Shaping a helical minibinder against TolA

The starting design was a 91-residue minibinder of three helices, set against the bacterial cell envelope biogenesis protein TolA. All structures and binding effects here are model predictions, and experiments might show something different.

Target sequence: MNFIKPTLATALLGLSALTFGAHAQSIMTPKEIDAQYNSDQKRCDALKGNDKDVCQTQAKATRDNAKADAKQAKEQAESRHDATKEKRDNDYKVAKEKCDVMSGNAKDACMADAKTRYGK

Starting design: QTLAGNLAEIEIAVAIAVSEVFLAAESASESTAAEVEAIIDELTAIHEEKAEEVIDIIENRPDLEDKGYGLIDQMADTVEEKADEARALLN

Structure prediction before any mutation:
């Protein structure tokens, strides 16, 4: 057994507990949130009257709050990545321009190096 | 920001985007849901291949850190493209 394809959780486990501890504690996916909500609602079914009403209201609040947190986490991750990508794209443009002083095979090698260095 | 931190952030964004797409697909016709599943399978395969390479860089080849960031950029581009493609089928 010399490899296990990474799941999203497995991909995160290749590093120190400090890295995974910081993000693993906070964010559920929408599917996980809905599954937790369904479980909470089943638990509420054992209650009666106002106790059941409070249980159901709390389950809804917990679901809606978790979805808001997931949306925020997704937007923050996308924004940070977009900013980093823009900076790398700009640096790639500069690297390509530096190749313009070369010709033939030297220019081709310069361009290939720039593409590799900036993931193009 | 570290390479591991960037990988963790993109994994969160991908997991959430895929979950959103699958939830939206629950109300779609069987043929549309199958098309969406095929798109997400393709995304997952590409993502897993690149994530494995990033993890290998983190664990064994820290000298290749810049390549790791390029792979993460490619992963982010792929999830954006594939999620948009899937959402277009669902609208």

Helix 1 ran along the target, with I16 against target P30, A70 and K74, and S19 and L23 beside target P30. S19 hydrogen-bonded to the backbone of target K31, while E9 and E20 formed salt bridges with target R80 and K74. Helix 2 met the target's N-terminal stretch, and helix 3 lay over target H81, K85 and R88. Each trial was compared with the baseline, the best design up to that point. Residues belong to the binder unless marked as the target's.

With E9P/E11D/E48Y, the first trial, the predicted complex seemed more loosely bound. E9 had paired with target R80, E11 had rested on target L8, A11 and L12, and E48 on target K5. The variant could not be placed reliably. Proline removes a charge and tends to break a helix, making it a plausible culprit, but it was not tested alone.

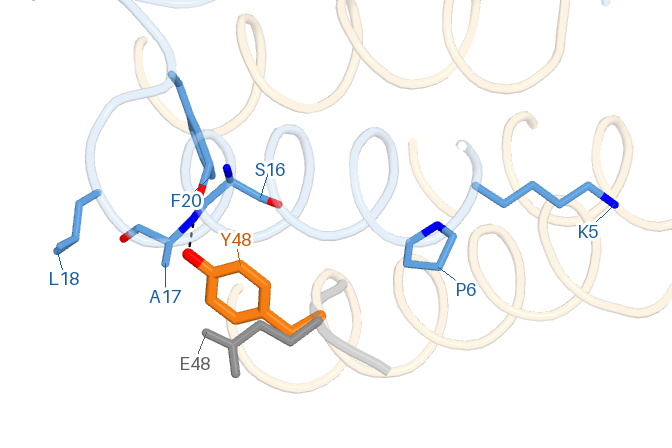
E48Y near target K5, P6, L18 and F20, with the old side chain in gray, the new one in orange and target residues in blue. Throughout, dashed lines are the polar contacts of just the one model drawn; a bond that most other predictions lack is treated as absent in the text.

For D66G, the modelled interface was likely better than the baseline's. D66, in helix 3, had only grazed target R88 and R117. Glycine made a backbone-to-backbone hydrogen bond with target G119, perhaps because shedding the side chain let the main chains approach. The binder shifted, giving up Q74's bond to that same target glycine and D77's salt bridge with target K85. D66G was carried forward.

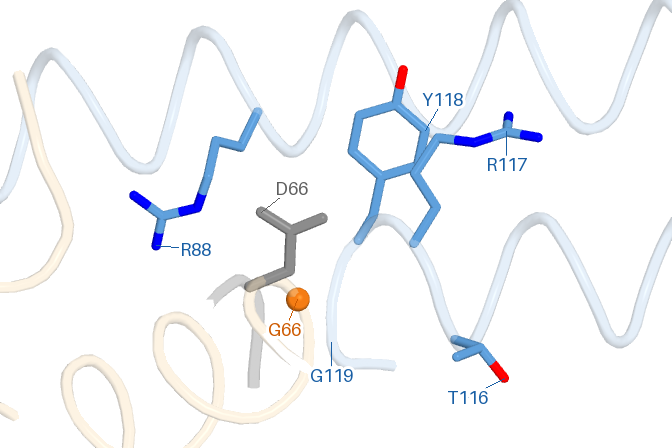
D66G with target R88, R117 and G119.

Following E9D/S19D, the complex was predicted to be far less stable, and no dependable arrangement emerged. E9 had contacted target A77 and R80. S19 had nestled against target T29 and P30 while bonding to the backbone of target K31, a snug polar site that may suit a small hydroxyl better than a charged carboxylate.

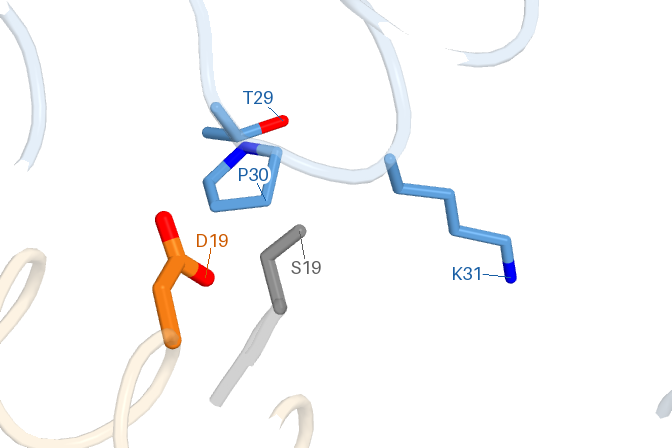
S19D laid onto the earlier design's pose, beside target T29, P30 and K31.

Swapping in E9D alone gave a stronger predicted binder. The shorter acid kept both the contact with target A77 and the salt bridge to target R80. Q1 now reached target R80 and I12 met target A73, suggesting that helix 1 could settle closer. This became the baseline, and it pointed to S19D as the likely problem in the previous trial.

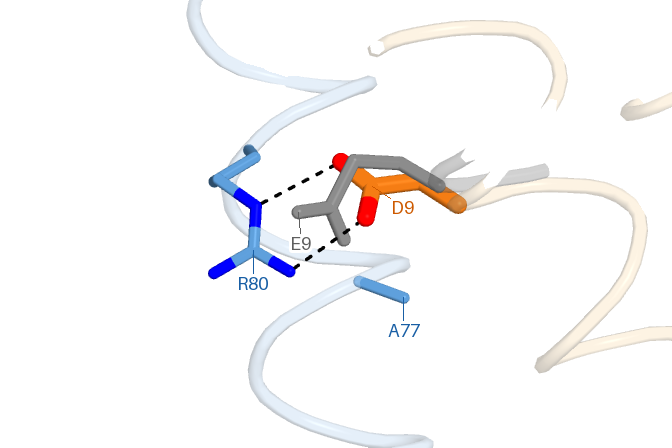
E9D with target A77 and R80.

With L23Y/A25V/E37L, the modelled complex seemed much more loosely bound. L23 had leaned on target P30 and K31, and A25 and E37 on target F3. Tyrosine may have been too bulky for the leucine's place, but the variant's position was too uncertain to show which change mattered.

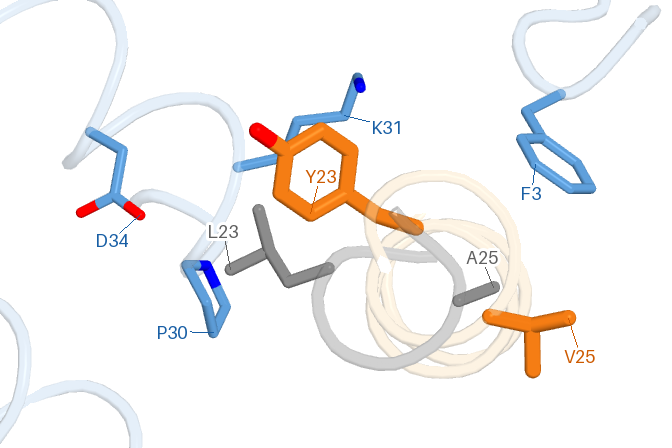
L23Y/A25V laid onto the earlier design's pose, with target F3, P30, K31 and D34.

The predicted interface for V14F was likely far worse than the baseline's. V14, in helix 1, had only brushed target L8, and the variant found no convincing placement. So faint a contact does not explain the loss, though a large ring might have crowded the target or the binder's own helices.

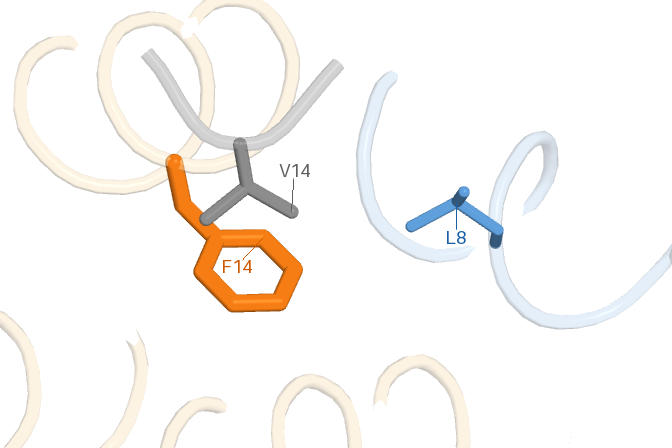
V14F laid onto the earlier design's pose, near target L8.

Following D73N, the computed complex was less stable. From helix 3, D73 had hydrogen-bonded to target H81, rested against target K85 and formed a salt bridge with target R88. Asparagine, similar in size but neutral, kept only the contact with target K85. The binder moved and Q1 lost target R80. New packing by D9, I12 and Y69 apparently could not replace what the acid had offered this basic patch.

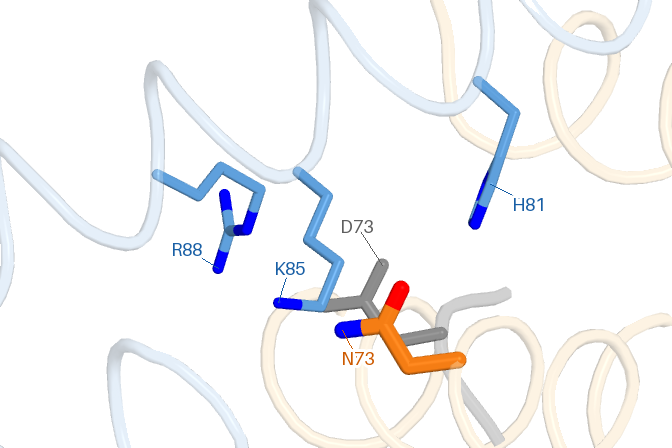
D73N with target H81, K85 and R88.

Swapping in Q1H/E11D/E37W left a much weaker predicted binder. At the binder's N-terminus, histidine touched target T84 where glutamine had touched target R80. Shortening E11 reduced its packing against target L12 to a glancing approach, and tryptophan found no lasting partner where E37 had met target F3. I12 also lost target A73. The damage may have been shared among these losses.

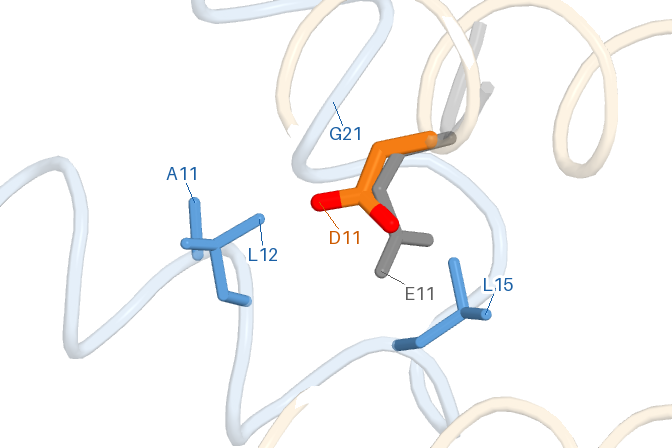
E11D with target A11, L12 and L15.

With G66A, the complex seemed more loosely bound in the prediction. Alanine touched target R117, but the backbone hydrogen bond to target G119 disappeared. The binder shifted, bringing A8 onto target F20 and taking Q1 off target R80. Since both aspartate and alanine fared worse than glycine, even a small side chain probably obstructed the close backbone approach.

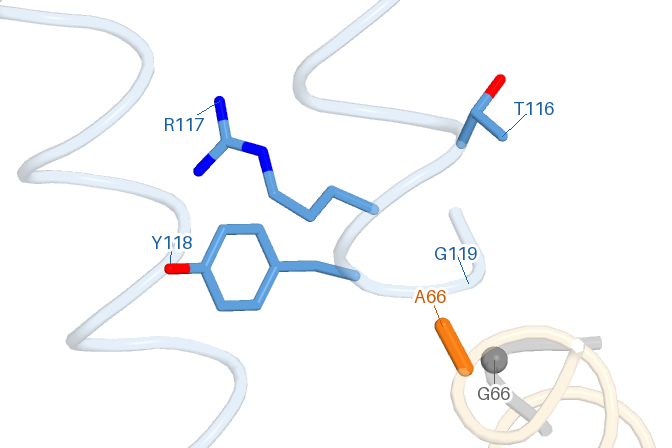
G66A with target T116, R117, Y118 and G119.

For S19F/E37L, the computed interface was likely much worse than the baseline's, with no trustworthy binding position. E37 had touched target F3, while S19 had fitted against target T29, P30 and K31. Phenylalanine is far larger than serine and has no hydroxyl, so a poor fit there seems reasonable. However, E37L had also appeared in another large loss and could have contributed.

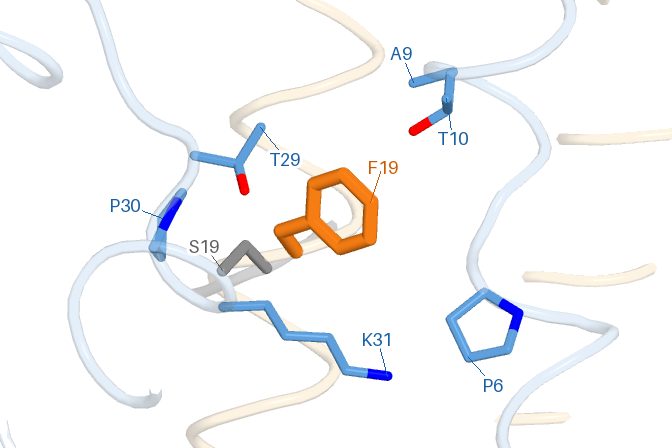
S19F with target residues including T29, P30 and K31.

Following D9E/E11Q/A15I, the modelled complex was far less stable. The restored glutamate lay against target A77 and R80 without the salt bridge. Q11 left target L12 and only skimmed target L15, while isoleucine reached target L12 where A15 had hardly touched target T29. As the binder moved, Q1 lost target R80 and S19 lost target T29. Undoing E9D probably cost something, but need not explain the whole drop.

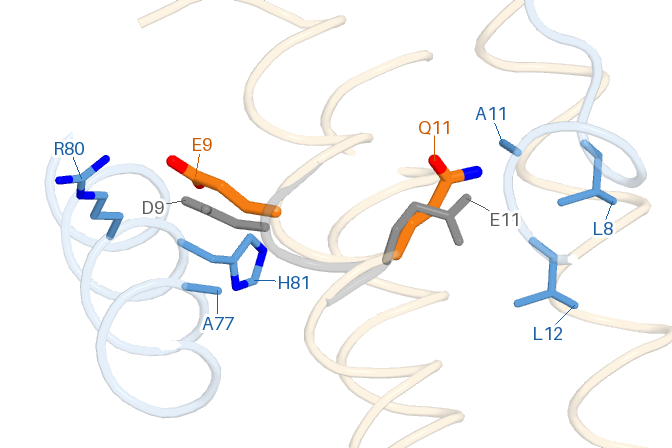
D9E/E11Q with target L8, L12, A77, R80 and H81.

Swapping in A13V/A17T produced a stronger binder in the prediction. Both alanines had sat on helix 1 at the edge of contact with target K74, A13 also near target E78. Valine filled space against target A77 and E78, threonine hydrogen-bonded to target K74, and I12 gained target A77. Modestly larger side chains seem to have closed a gap, though neither change was isolated. Both joined the baseline.

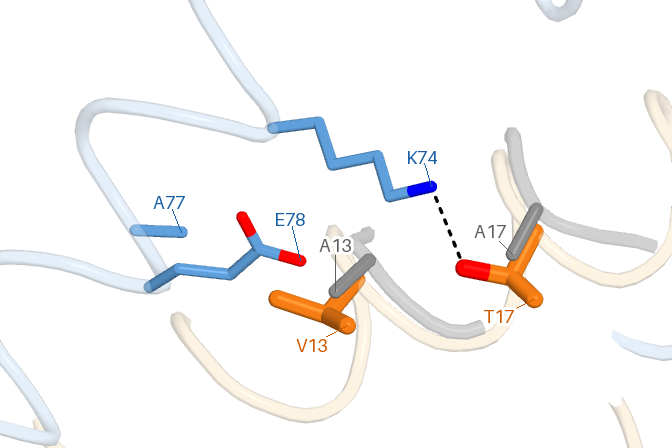
A13V/A17T with target K74, A77 and E78.

With E11Q/I12L/L23E, the predicted complex seemed far more loosely bound, and its geometry was unresolved. E11 had lain against target L12, I12 against target A73 and A77, and L23 against target P30 and K31. Reshaping one hydrophobic contact and charging another could each have hurt, as could neutralizing E11.

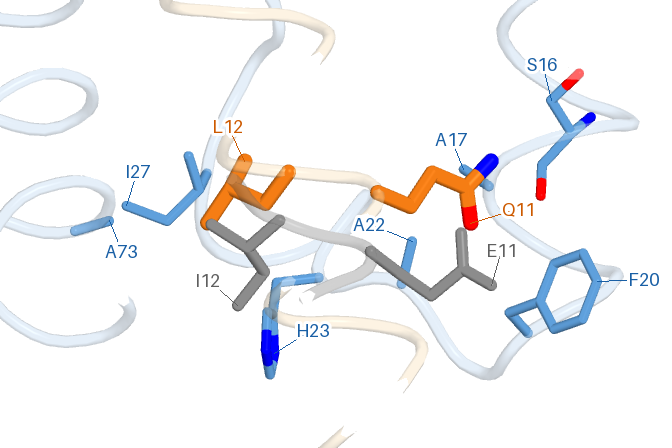
I12L/E11Q with target F20, H23, I27 and A73.

The modelled interface for D9L/A15V/E37Q was likely worse than the baseline's. Leucine still touched target A77 and R80 but could not form aspartate's salt bridge. Valine reached target L12, in place of alanine's faint contact with target T29, and position 37 stayed marginal near target F3. Q1 lost target R80, and a salt bridge between D41 and target K5 broke. The result was consistent with a preference for an acid at position 9, without proving it.

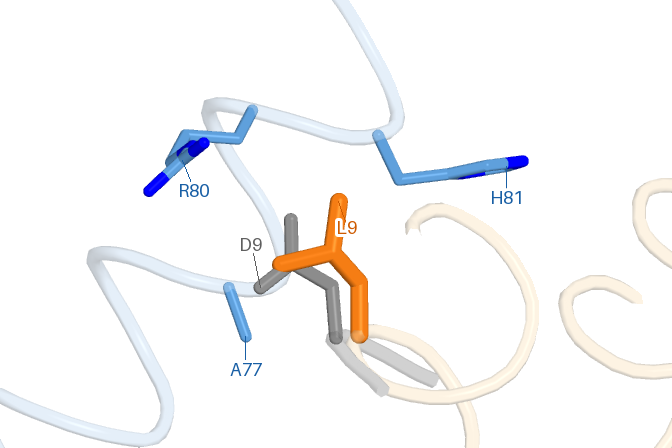
D9L with target A77, R80 and H81.

Following D73F, the complex was predicted to be about equally stable. The ring traded aspartate's hydrogen bond and salt bridge for broad contact with target H81, T84, K85 and R88. The binder shifted, bringing Y69 onto target T84 and A76 onto target H81, while G66 lost its bond to target G119 and D41 its bridge to target K5. Added surface apparently compensated for the lost charge in a way asparagine had not. The baseline kept D73.

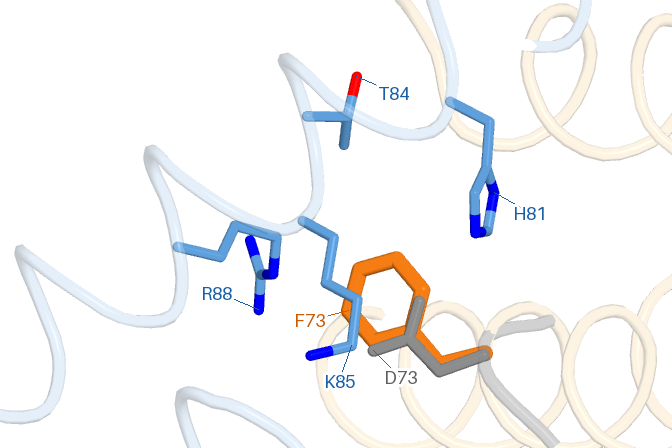
D73F with target H81, T84, K85 and R88.

Swapping in N6Q/F22E/R61D made a stronger predicted binder. N6 had scarcely reached target H81 and T84, whereas the longer glutamine settled against target T84. F22 had touched target F3, but glutamate lay along target K31 and formed a salt bridge with it. Loop position 61 had no consistent target contact before or after. The binder shifted, with D41 leaving target K5 and T44 leaving target L8. The new charge pair is an appealing explanation, but the changes came together, and all were kept.

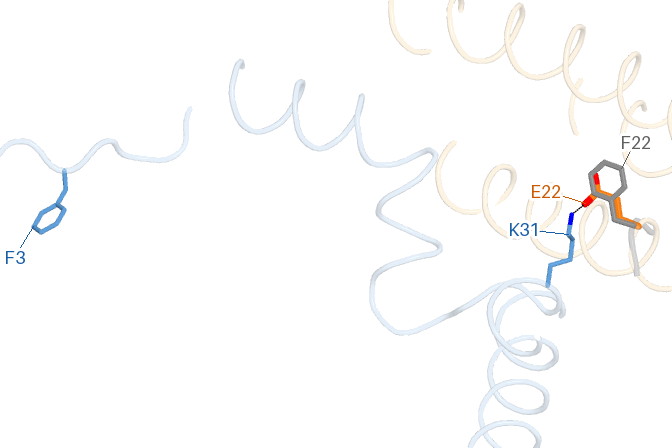
F22E with target F3 and K31.

The best design overall carried N6Q/E9D/A13V/A17T/F22E/R61D/D66G. It was predicted to bind far better than the start, with a confidently modelled interface.

Final design: QTLAGQLADIEIVVAITVSEVELAAESASESTAAEVEAIIDELTAIHEEKAEEVIDIIENDPDLEGKGYGLIDQMADTVEEKADEARALLN

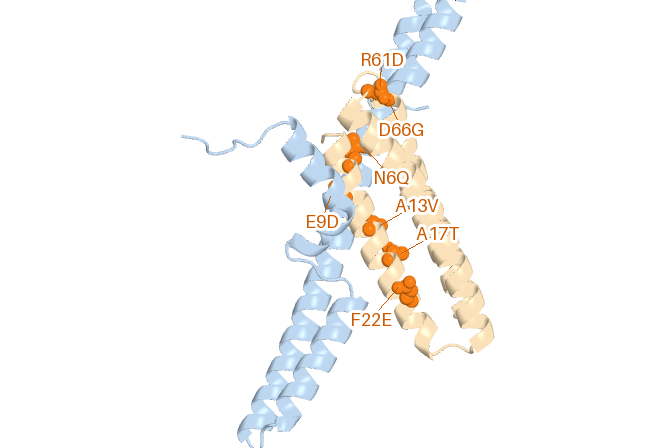
The whole final complex, with the target in pale blue, the binder in pale orange and side chains that differ from the start as orange spheres.

The predictions favor a binder that lays helix 1 across target T29 to K31 and along the target helix from A70 to T84. The middle of that face wants medium-sized hydrophobic side chains: I10 at target H81, I12 and V13 around target A77, and I16 and L23 at target P30. Around them, acids answer the target's basic residues, with a short D9 for target R80, E20 for target K74 and E22 for target K31. Neutral polar groups complete the fit, with T17 bonding to target K74, a small S19 bonding to the backbone of target K31, and Q1 and Q6 meeting target T84.

On helix 3, the predictions favor glycine at 66 and either an acid or a broad ring at 73, flanked by Y69 against target R88 and A76 against target H81. They argue most directly against phenylalanine at 14, aspartate at 19, alanine or aspartate at 66, and asparagine at 73. Proline or leucine at 9, a bulky ring at 19, and the replacements tried at 11, 23 and 37 also deserve caution, although those were seen only alongside other changes.